Biochemist: The target is an SMI1/KNR4 family protein from Polyangia: MAKNRIYAACEAMDDDFNFFRGGPPGAAAIAALEAELGRPLPPGHRELVAAAGCVAVVANDKVWPAPQAYEIRPRWQMIRGLELFGVAPSGHPLELAGKRAELVELTEDEDLIPLGKVIGVNRWLCADVDGDVQWWEQDEGAFVDGVVEAVEEFLDQLAKDKQKIKKEGVQRS

The starting nanobody, numbered sequentially along the chain, is: EVQLVESGGGLVQTGDSLRLSCAASGSDISNKDVAWFRQAPGKQRELVARVTSDDEAHYADFAKVRFTISRDTAKQTVYLQMSSLRPEDTAVYYCAVLINGRKYWGQGTQVTVSS

Predicted structure:
Amino acid sequence: MAKNRIYAACEAMDDDFNFFRGGPPGAAAIAALEAELGRPLPPGHRELVAAAGCVAVVANDKVWPAPQAYEIRPRWQMIRGLELFGVAPSGHPLELAGKRAELVELTEDEDLIPLGKVIGVNRWLCADVDGDVQWWEQDEGAFVDGVVEAVEEFLDQLAKDKQKIKKEGVQRS
Amino acid sequence: EVQLVESGGGLVQTGDSLRLSCAASGSDISNKDVAWFRQAPGKQRELVARVTSDDEAHYADFAKVRFTISRDTAKQTVYLQMSSLRPEDTAVYYCAVLINGRKYWGQGTQVTVSS
């Protein structure tokens, strides 16, 4: 059994998804990250980082083709996966510390911590100084009940959207 | 400057109803995510209910049946209608809004539910 509900939710996605996991870091690496951030990672996310370092789930191209650069699709068909940041080698695309500077540039808010990002659109899962979690996209924030709830809800919808793609194919506008 | 002012709290008895208001000024909150939180003595602040930019309401499990969140855009006010109040609902209730990913808090309003 997975040690963490987020990891279990990612692992439960079927073979139409690719599931990347970085590998569990030591406790010292997690402590160093939290010291650099100036506060602890939110519950749920910290447990994911302890279990896997970082993860990503993305629809398989054979089932749900990634859009070409010139291609326009309905927005929901652009949303093909989720990245969850954490401990990773310096410069790795899922390294949380490296994503912090990018998020500050987008939000102009030095206090938001990037927990993850949707693959296909510029929507971020973020934690504020109070430990409250939100989806953030283009000057819009949306409260969530917590990291676990946000990820589970996202992955449930992603699985439903993948089934719709399998049945109907991708649509062009 | 964004300001949120809660009102409508007070001392009530078990089983009573109470309507909290969160009036906003300094920014248009018609299409913003607004939430009610509460903090009981000695406990961490917890989410009670939220209304999304699309006017979808979401509730914590303890609130699902007894509380209703709503928005009046003309008045720039978000409400929390609380019914069947219990002593464990005793807390300071805060509203919060997300504007450009930044969270703004009101000062809070006390709700006290006696036996």

Structural biologist: Every structure and binding effect here is computed rather than measured.

Biochemist: True or false: V34M, in the nanobody's CDR1, weakens predicted binding.

Structural biologist: False; it is roughly equal. Valine and methionine both only graze the target's Phe143. Binder Arg50 gains contact with target Val144, but the starting design remains the incumbent.

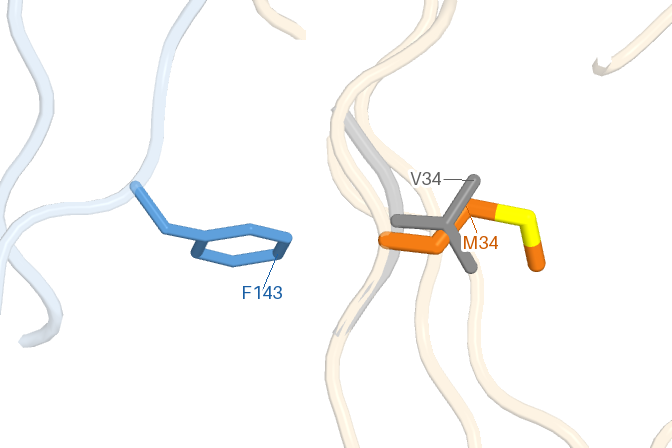
V34M near target Phe143, with the old side chain gray, the new one orange and target residues blue. Only one of the repeated predictions is pictured each time, with dashes for its possible hydrogen bonds; a bond that most other predictions lack is treated as absent in the text.

Biochemist: How would you classify K32L in CDR1 with G101E in CDR3?

Structural biologist: Strongly affinity-reducing in the prediction, with no reliable pose. Binder Lys32 has no steady contact, while Gly101 hydrogen-bonds through its backbone to target Gln134. Glutamate may be repelled by this acidic surface, but the mutations aren't separated.

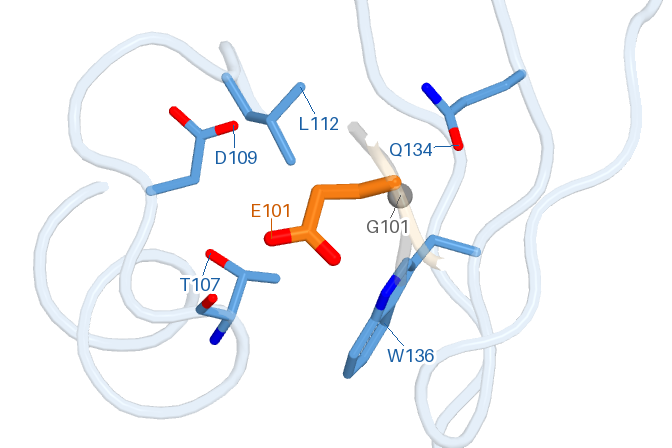
G101E with target Thr107, Asp109, Leu112, Gln134 and Trp136.

Biochemist: Do R50V, L98R and G101L together give better predicted affinity than the incumbent's?

Structural biologist: No, far poorer, and the placement becomes uncertain. In the incumbent, CDR2's Arg50 forms a salt bridge with target Asp145, lies against Phe143 and hydrogen-bonds to its backbone. CDR3's Leu98 nestles against target Gln134 and Gly141 through Phe143. Removing one charge and putting another into a packed site could both hurt.

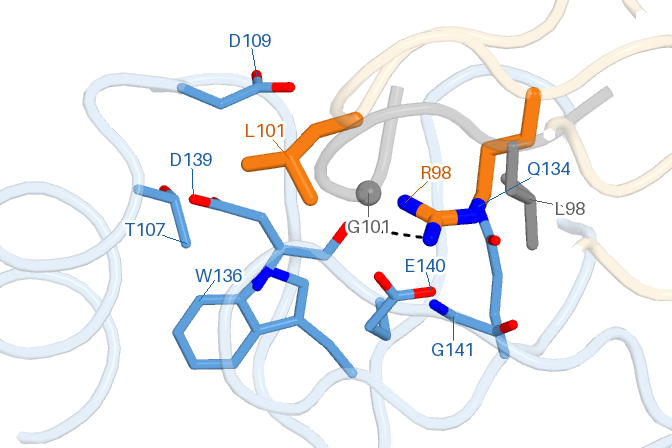
L98R and G101L with target Gln134, Trp136, Asp139 and Gly141.

Biochemist: Which direction does binding move with A96G in CDR3?

Structural biologist: Downward, by prediction, without a trustworthy pose. Binder Ala96 only brushes target Phe143, so contacts explain little. Glycine might loosen the base of the loop.

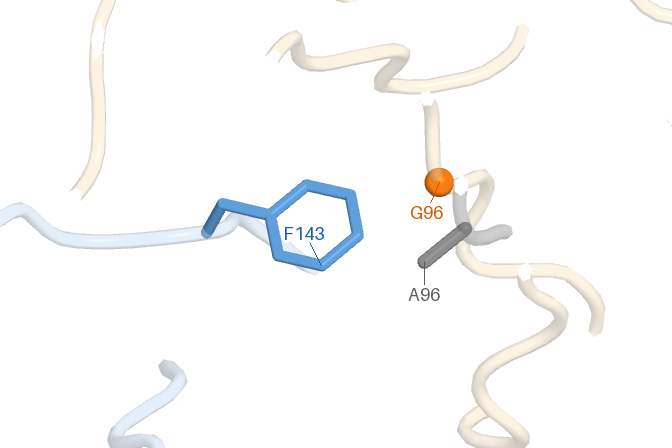
A96G near target Phe143.

Biochemist: True or false: V34M with N100K, in CDR3, is predicted to bind less tightly than the incumbent.

Structural biologist: False; it is predicted to bind more tightly and becomes the incumbent. Met34 again skims target Phe143. Binder Asn100 has a backbone hydrogen bond to target Asp139, whereas lysine only lightly touches Asp139 and Trp136, so contacts don't explain the gain. V34M alone is neutral, which points to the lysine or the combination; positive charge may suit the acidic neighborhood.

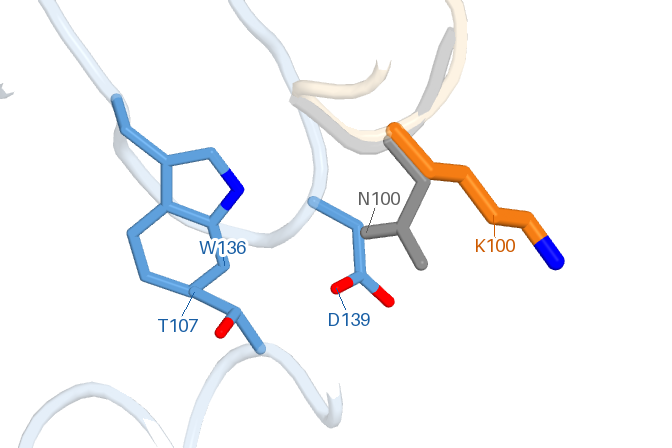
N100K with target Thr107, Trp136 and Asp139.

Biochemist: Is the R50L, L98S, G101Y variant affinity-enhancing, affinity-reducing or neutral?

Structural biologist: Predicted to be sharply affinity-reducing, with no dependable pose. Leucine cannot reproduce Arg50's salt bridge, and serine offers less packing surface than Leu98. Those losses could mask whatever tyrosine does.

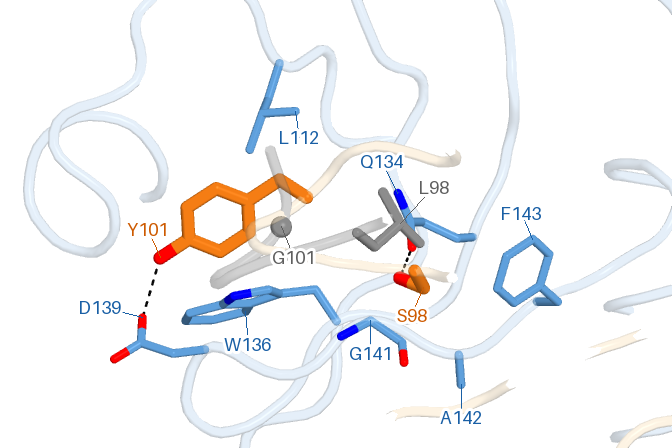
G101Y and L98S with target Leu112, Gln134, Trp136 and Phe143.

Biochemist: Does R50G with L98F improve on the incumbent's affinity?

Structural biologist: No, predicted affinity is much poorer, and the pose is unresolved. Glycine removes the side chain that reaches target Phe143 and Asp145. Phenylalanine stays hydrophobic but might crowd leucine's site; either could be responsible.

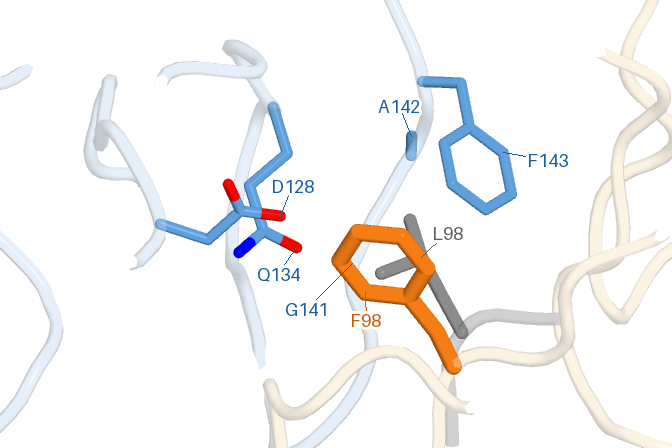
L98F with target Gln134, Gly141, Ala142 and Phe143.

Biochemist: Where does binding go with L98E alone?

Structural biologist: Steeply downward in the model, with no convincing pose. This isolates binder position 98. A carboxylate is probably costly to bury where leucine meets target Ala142 and Phe143, especially on an acidic target.

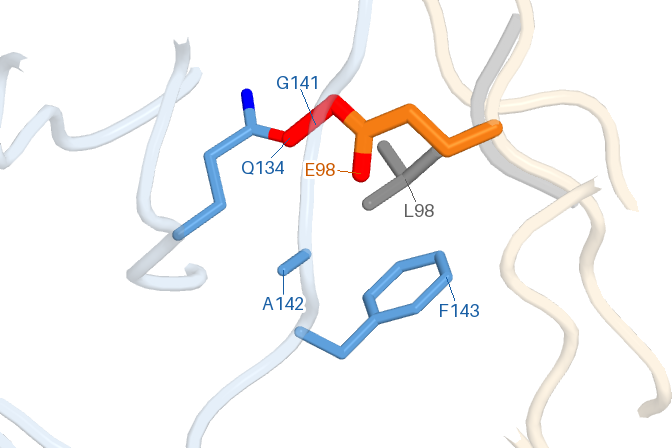
L98E with target Gln134, Gly141, Ala142 and Phe143.

Biochemist: True or false: D33S in CDR1, S53N in CDR2 and G101W together weaken predicted binding.

Structural biologist: False; predicted binding is far tighter, and all three carry forward. Trp101 keeps glycine's backbone bond to target Gln134, adds packing against Thr107, Asp109, Leu112 and Trp136, and hydrogen-bonds to Asp109. Ser33 packs less than aspartate but retains the bond to target Phe143's backbone and sheds a negative charge. Asn53 just reaches target Glu140, which serine doesn't. Binder Ala96 also settles against Phe143, and Lys100 gains a backbone bond to target Gly141. The indole covering a partly hydrophobic patch is a plausible explanation, though no mutation is isolated.

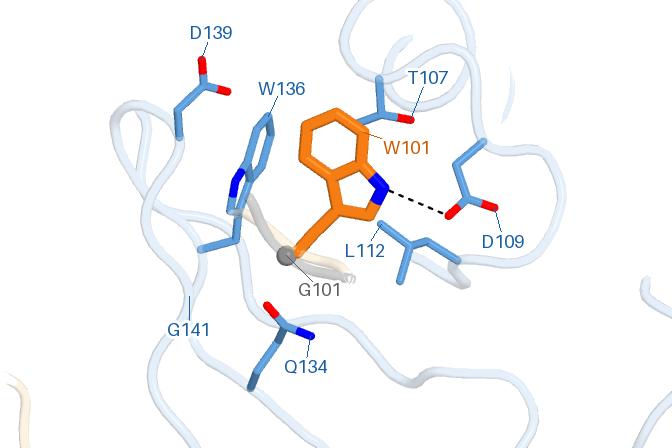
G101W with target Thr107, Asp109, Leu112, Gln134 and Trp136.

Biochemist: How do you classify S33G, K100S and CDR3's R102P together?

Structural biologist: As heavily affinity-reducing in the prediction, with no credible pose. Glycine lacks Ser33's hydroxyl, and serine lacks Lys100's charge and reach toward target Asp139. Binder Arg102 hardly meets target Asp109, but proline could distort the loop. Their shares are unknown.

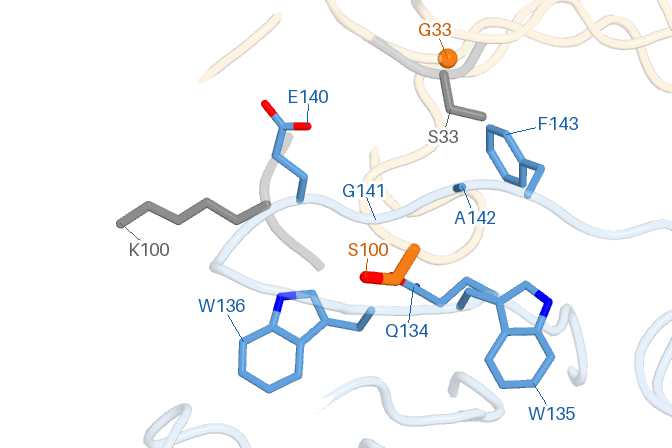
K100S and S33G, laid onto the earlier design's pose, with target Trp136, Glu140, Ala142 and Phe143.

Biochemist: Does R50N with W101Y give better affinity than the incumbent has?

Structural biologist: No, poorer predicted affinity. Tyrosine preserves tryptophan's contacts, and binder Arg102 gains a salt bridge to target Asp111. Asn50 still rests on target Phe143 but loses the backbone bond, the Val144 contact and the Asp145 salt bridge. That suggests the shorter, neutral side chain is costly, though tyrosine may contribute.

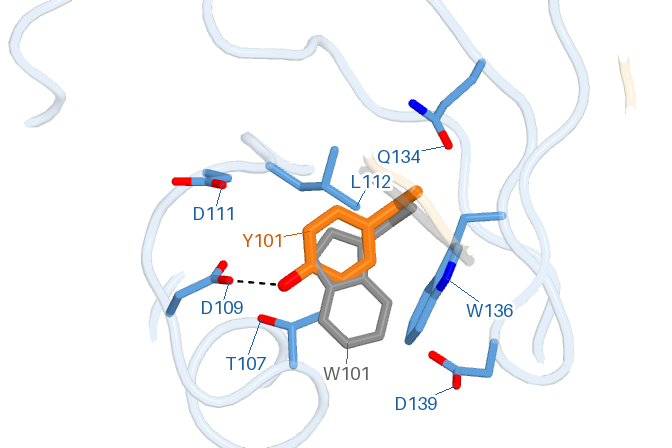
W101Y with target Thr107, Asp109, Leu112, Gln134 and Trp136.

Biochemist: Which way does S33M move binding?

Structural biologist: Far downward, as modelled. Methionine packs against target Ala142 and Phe143 but cannot keep the backbone hydrogen bond that serine and aspartate both make. Binder Ala96 also loses its packing on Phe143, although Trp101 gains target Asp139. A small polar group seems worth more here than hydrophobic bulk.

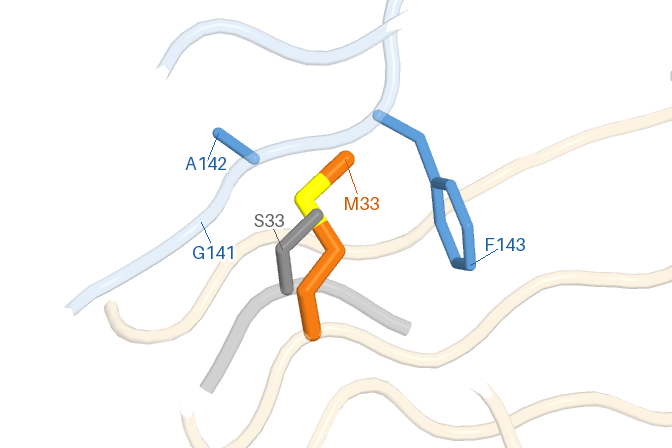
S33M with target Gly141, Ala142 and Phe143.

Biochemist: True or false: the I99M variant, changed in CDR3, has weaker predicted binding than the incumbent.

Structural biologist: False; predicted binding is tighter, making it the new incumbent. Isoleucine has no steady contact, and methionine only grazes target Trp136 and Asp139, so the benefit may be indirect. Binder Lys32 gains a salt bridge to target Glu140, Leu98 reaches Trp136, and Lys100's backbone bond moves from Gly141 to Asp139. Binder Trp101 gives up its bond to Asp109, now bonding to Gln138's backbone and reaching the target's helical Leu103 and Leu106. An unbranched residue at 99 may let the loop reseat.

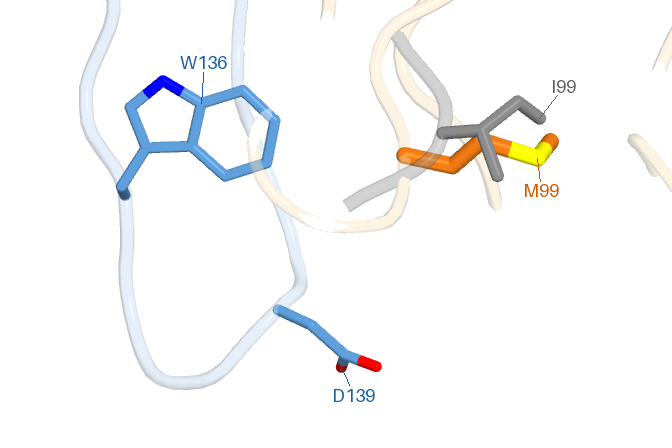
I99M with target Trp136 and Asp139.

Biochemist: Which class does the L98S, W101F, R102N variant fall into?

Structural biologist: Affinity-reducing, by a large predicted margin. Ser98 hydrogen-bonds to target Gln134 but loses Ala142. Phe101 gains a backbone bond to target Asp139 but loses Leu103, Leu106 and Gln138. Asn102, like arginine, is peripheral, though it removes a positive charge. The new hydrogen bonds apparently don't repay the lost packing.

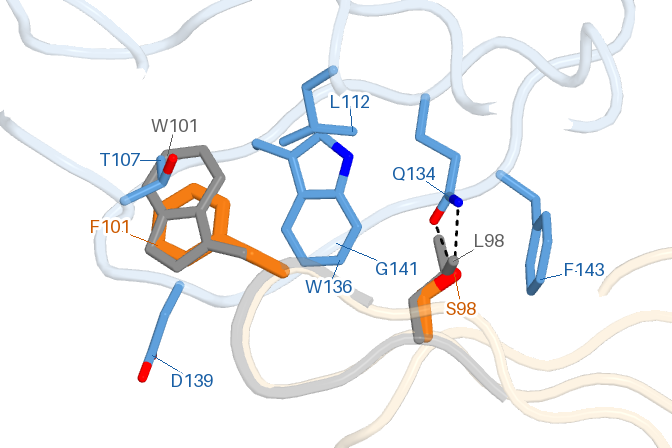
W101F and L98S with target Thr107, Leu112, Gln134, Trp136 and Phe143.

Biochemist: Do W101K and K103Y, both in CDR3, improve affinity?

Structural biologist: No, it is predicted to be far poorer, with no settled pose. Binder Lys103 forms salt bridges with target Asp128, Asp130 and Asp132, which tyrosine cannot do, and lysine at 101 lacks tryptophan's broad ring. Either loss could suffice.

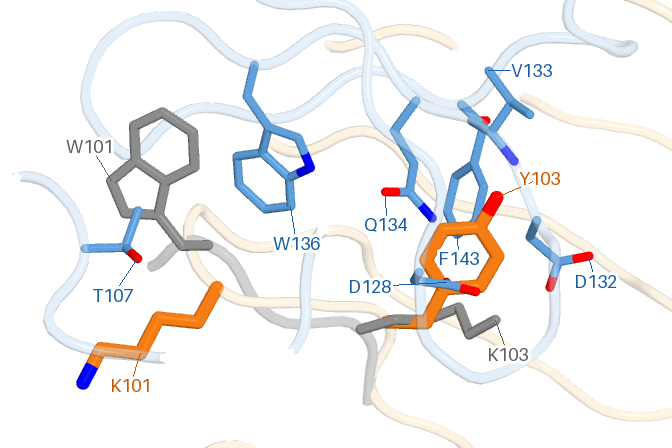
W101K and K103Y, laid onto the earlier design's pose, with target Asp128, Asp132, Trp136 and Phe143.

Biochemist: And the direction with R50P?

Structural biologist: Sharply downward in the prediction. Proline keeps only a faint touch on target Phe143, losing arginine's hydrogen bond, Val144 packing and Asp145 salt bridge. It may also strain the binder's backbone, but every variant lacking Arg50 fares worse, which suggests those contacts matter.

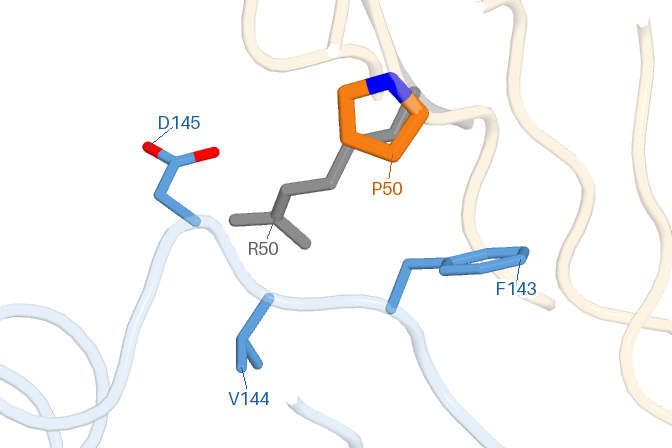
R50P with target Phe143, Val144 and Asp145.

Biochemist: Which design is best overall?

Structural biologist: The one carrying D33S, V34M, S53N, I99M, N100K and G101W, with a confidently modelled interface and far better predicted binding than the start: EVQLVESGGGLVQTGDSLRLSCAASGSDISNKSMAWFRQAPGKQRELVARVTNDDEAHYADFAKVRFTISRDTAKQTVYLQMSSLRPEDTAVYYCAVLMKWRKYWGQGTQVTVSS

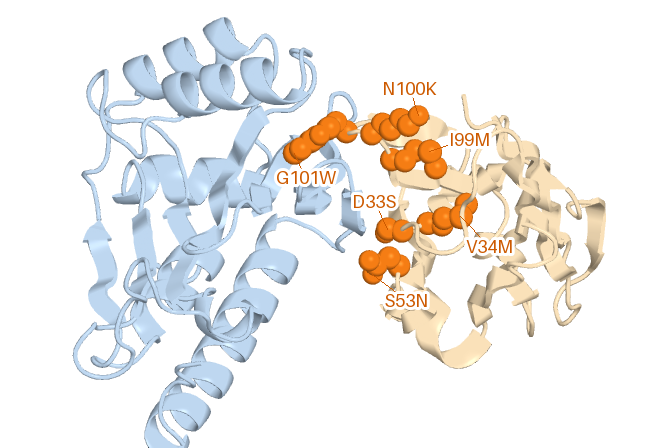
The final complex, target pale blue and binder pale orange, with side chains that differ from the start as orange spheres.

Biochemist: What does this target want from a binder?

Structural biologist: The predictions favor close packing around target Phe143, with positive charges meeting the surrounding acids. On the binder, Leu98 supplies hydrophobic packing, helped by Ala35, Phe37 and Ala96, while a small polar residue at 33 bonds to Phe143's backbone. Arg50 pairs with target Asp145, and Lys103 with Asp128, Asp130 and Asp132; binder Lys32 and Arg45 add salt bridges to Glu140 and Asp132.

They also favor a large aromatic at binder position 101, spanning target Trp136, Leu112 and the nearby helix, with Met99 and Lys100 beside it. The support for positions 100, 101 and 103 comes from contacts and combined mutations. The clearest things to avoid are an acid at 98, glycine at 96, hydrophobic bulk at 33 and giving up Arg50.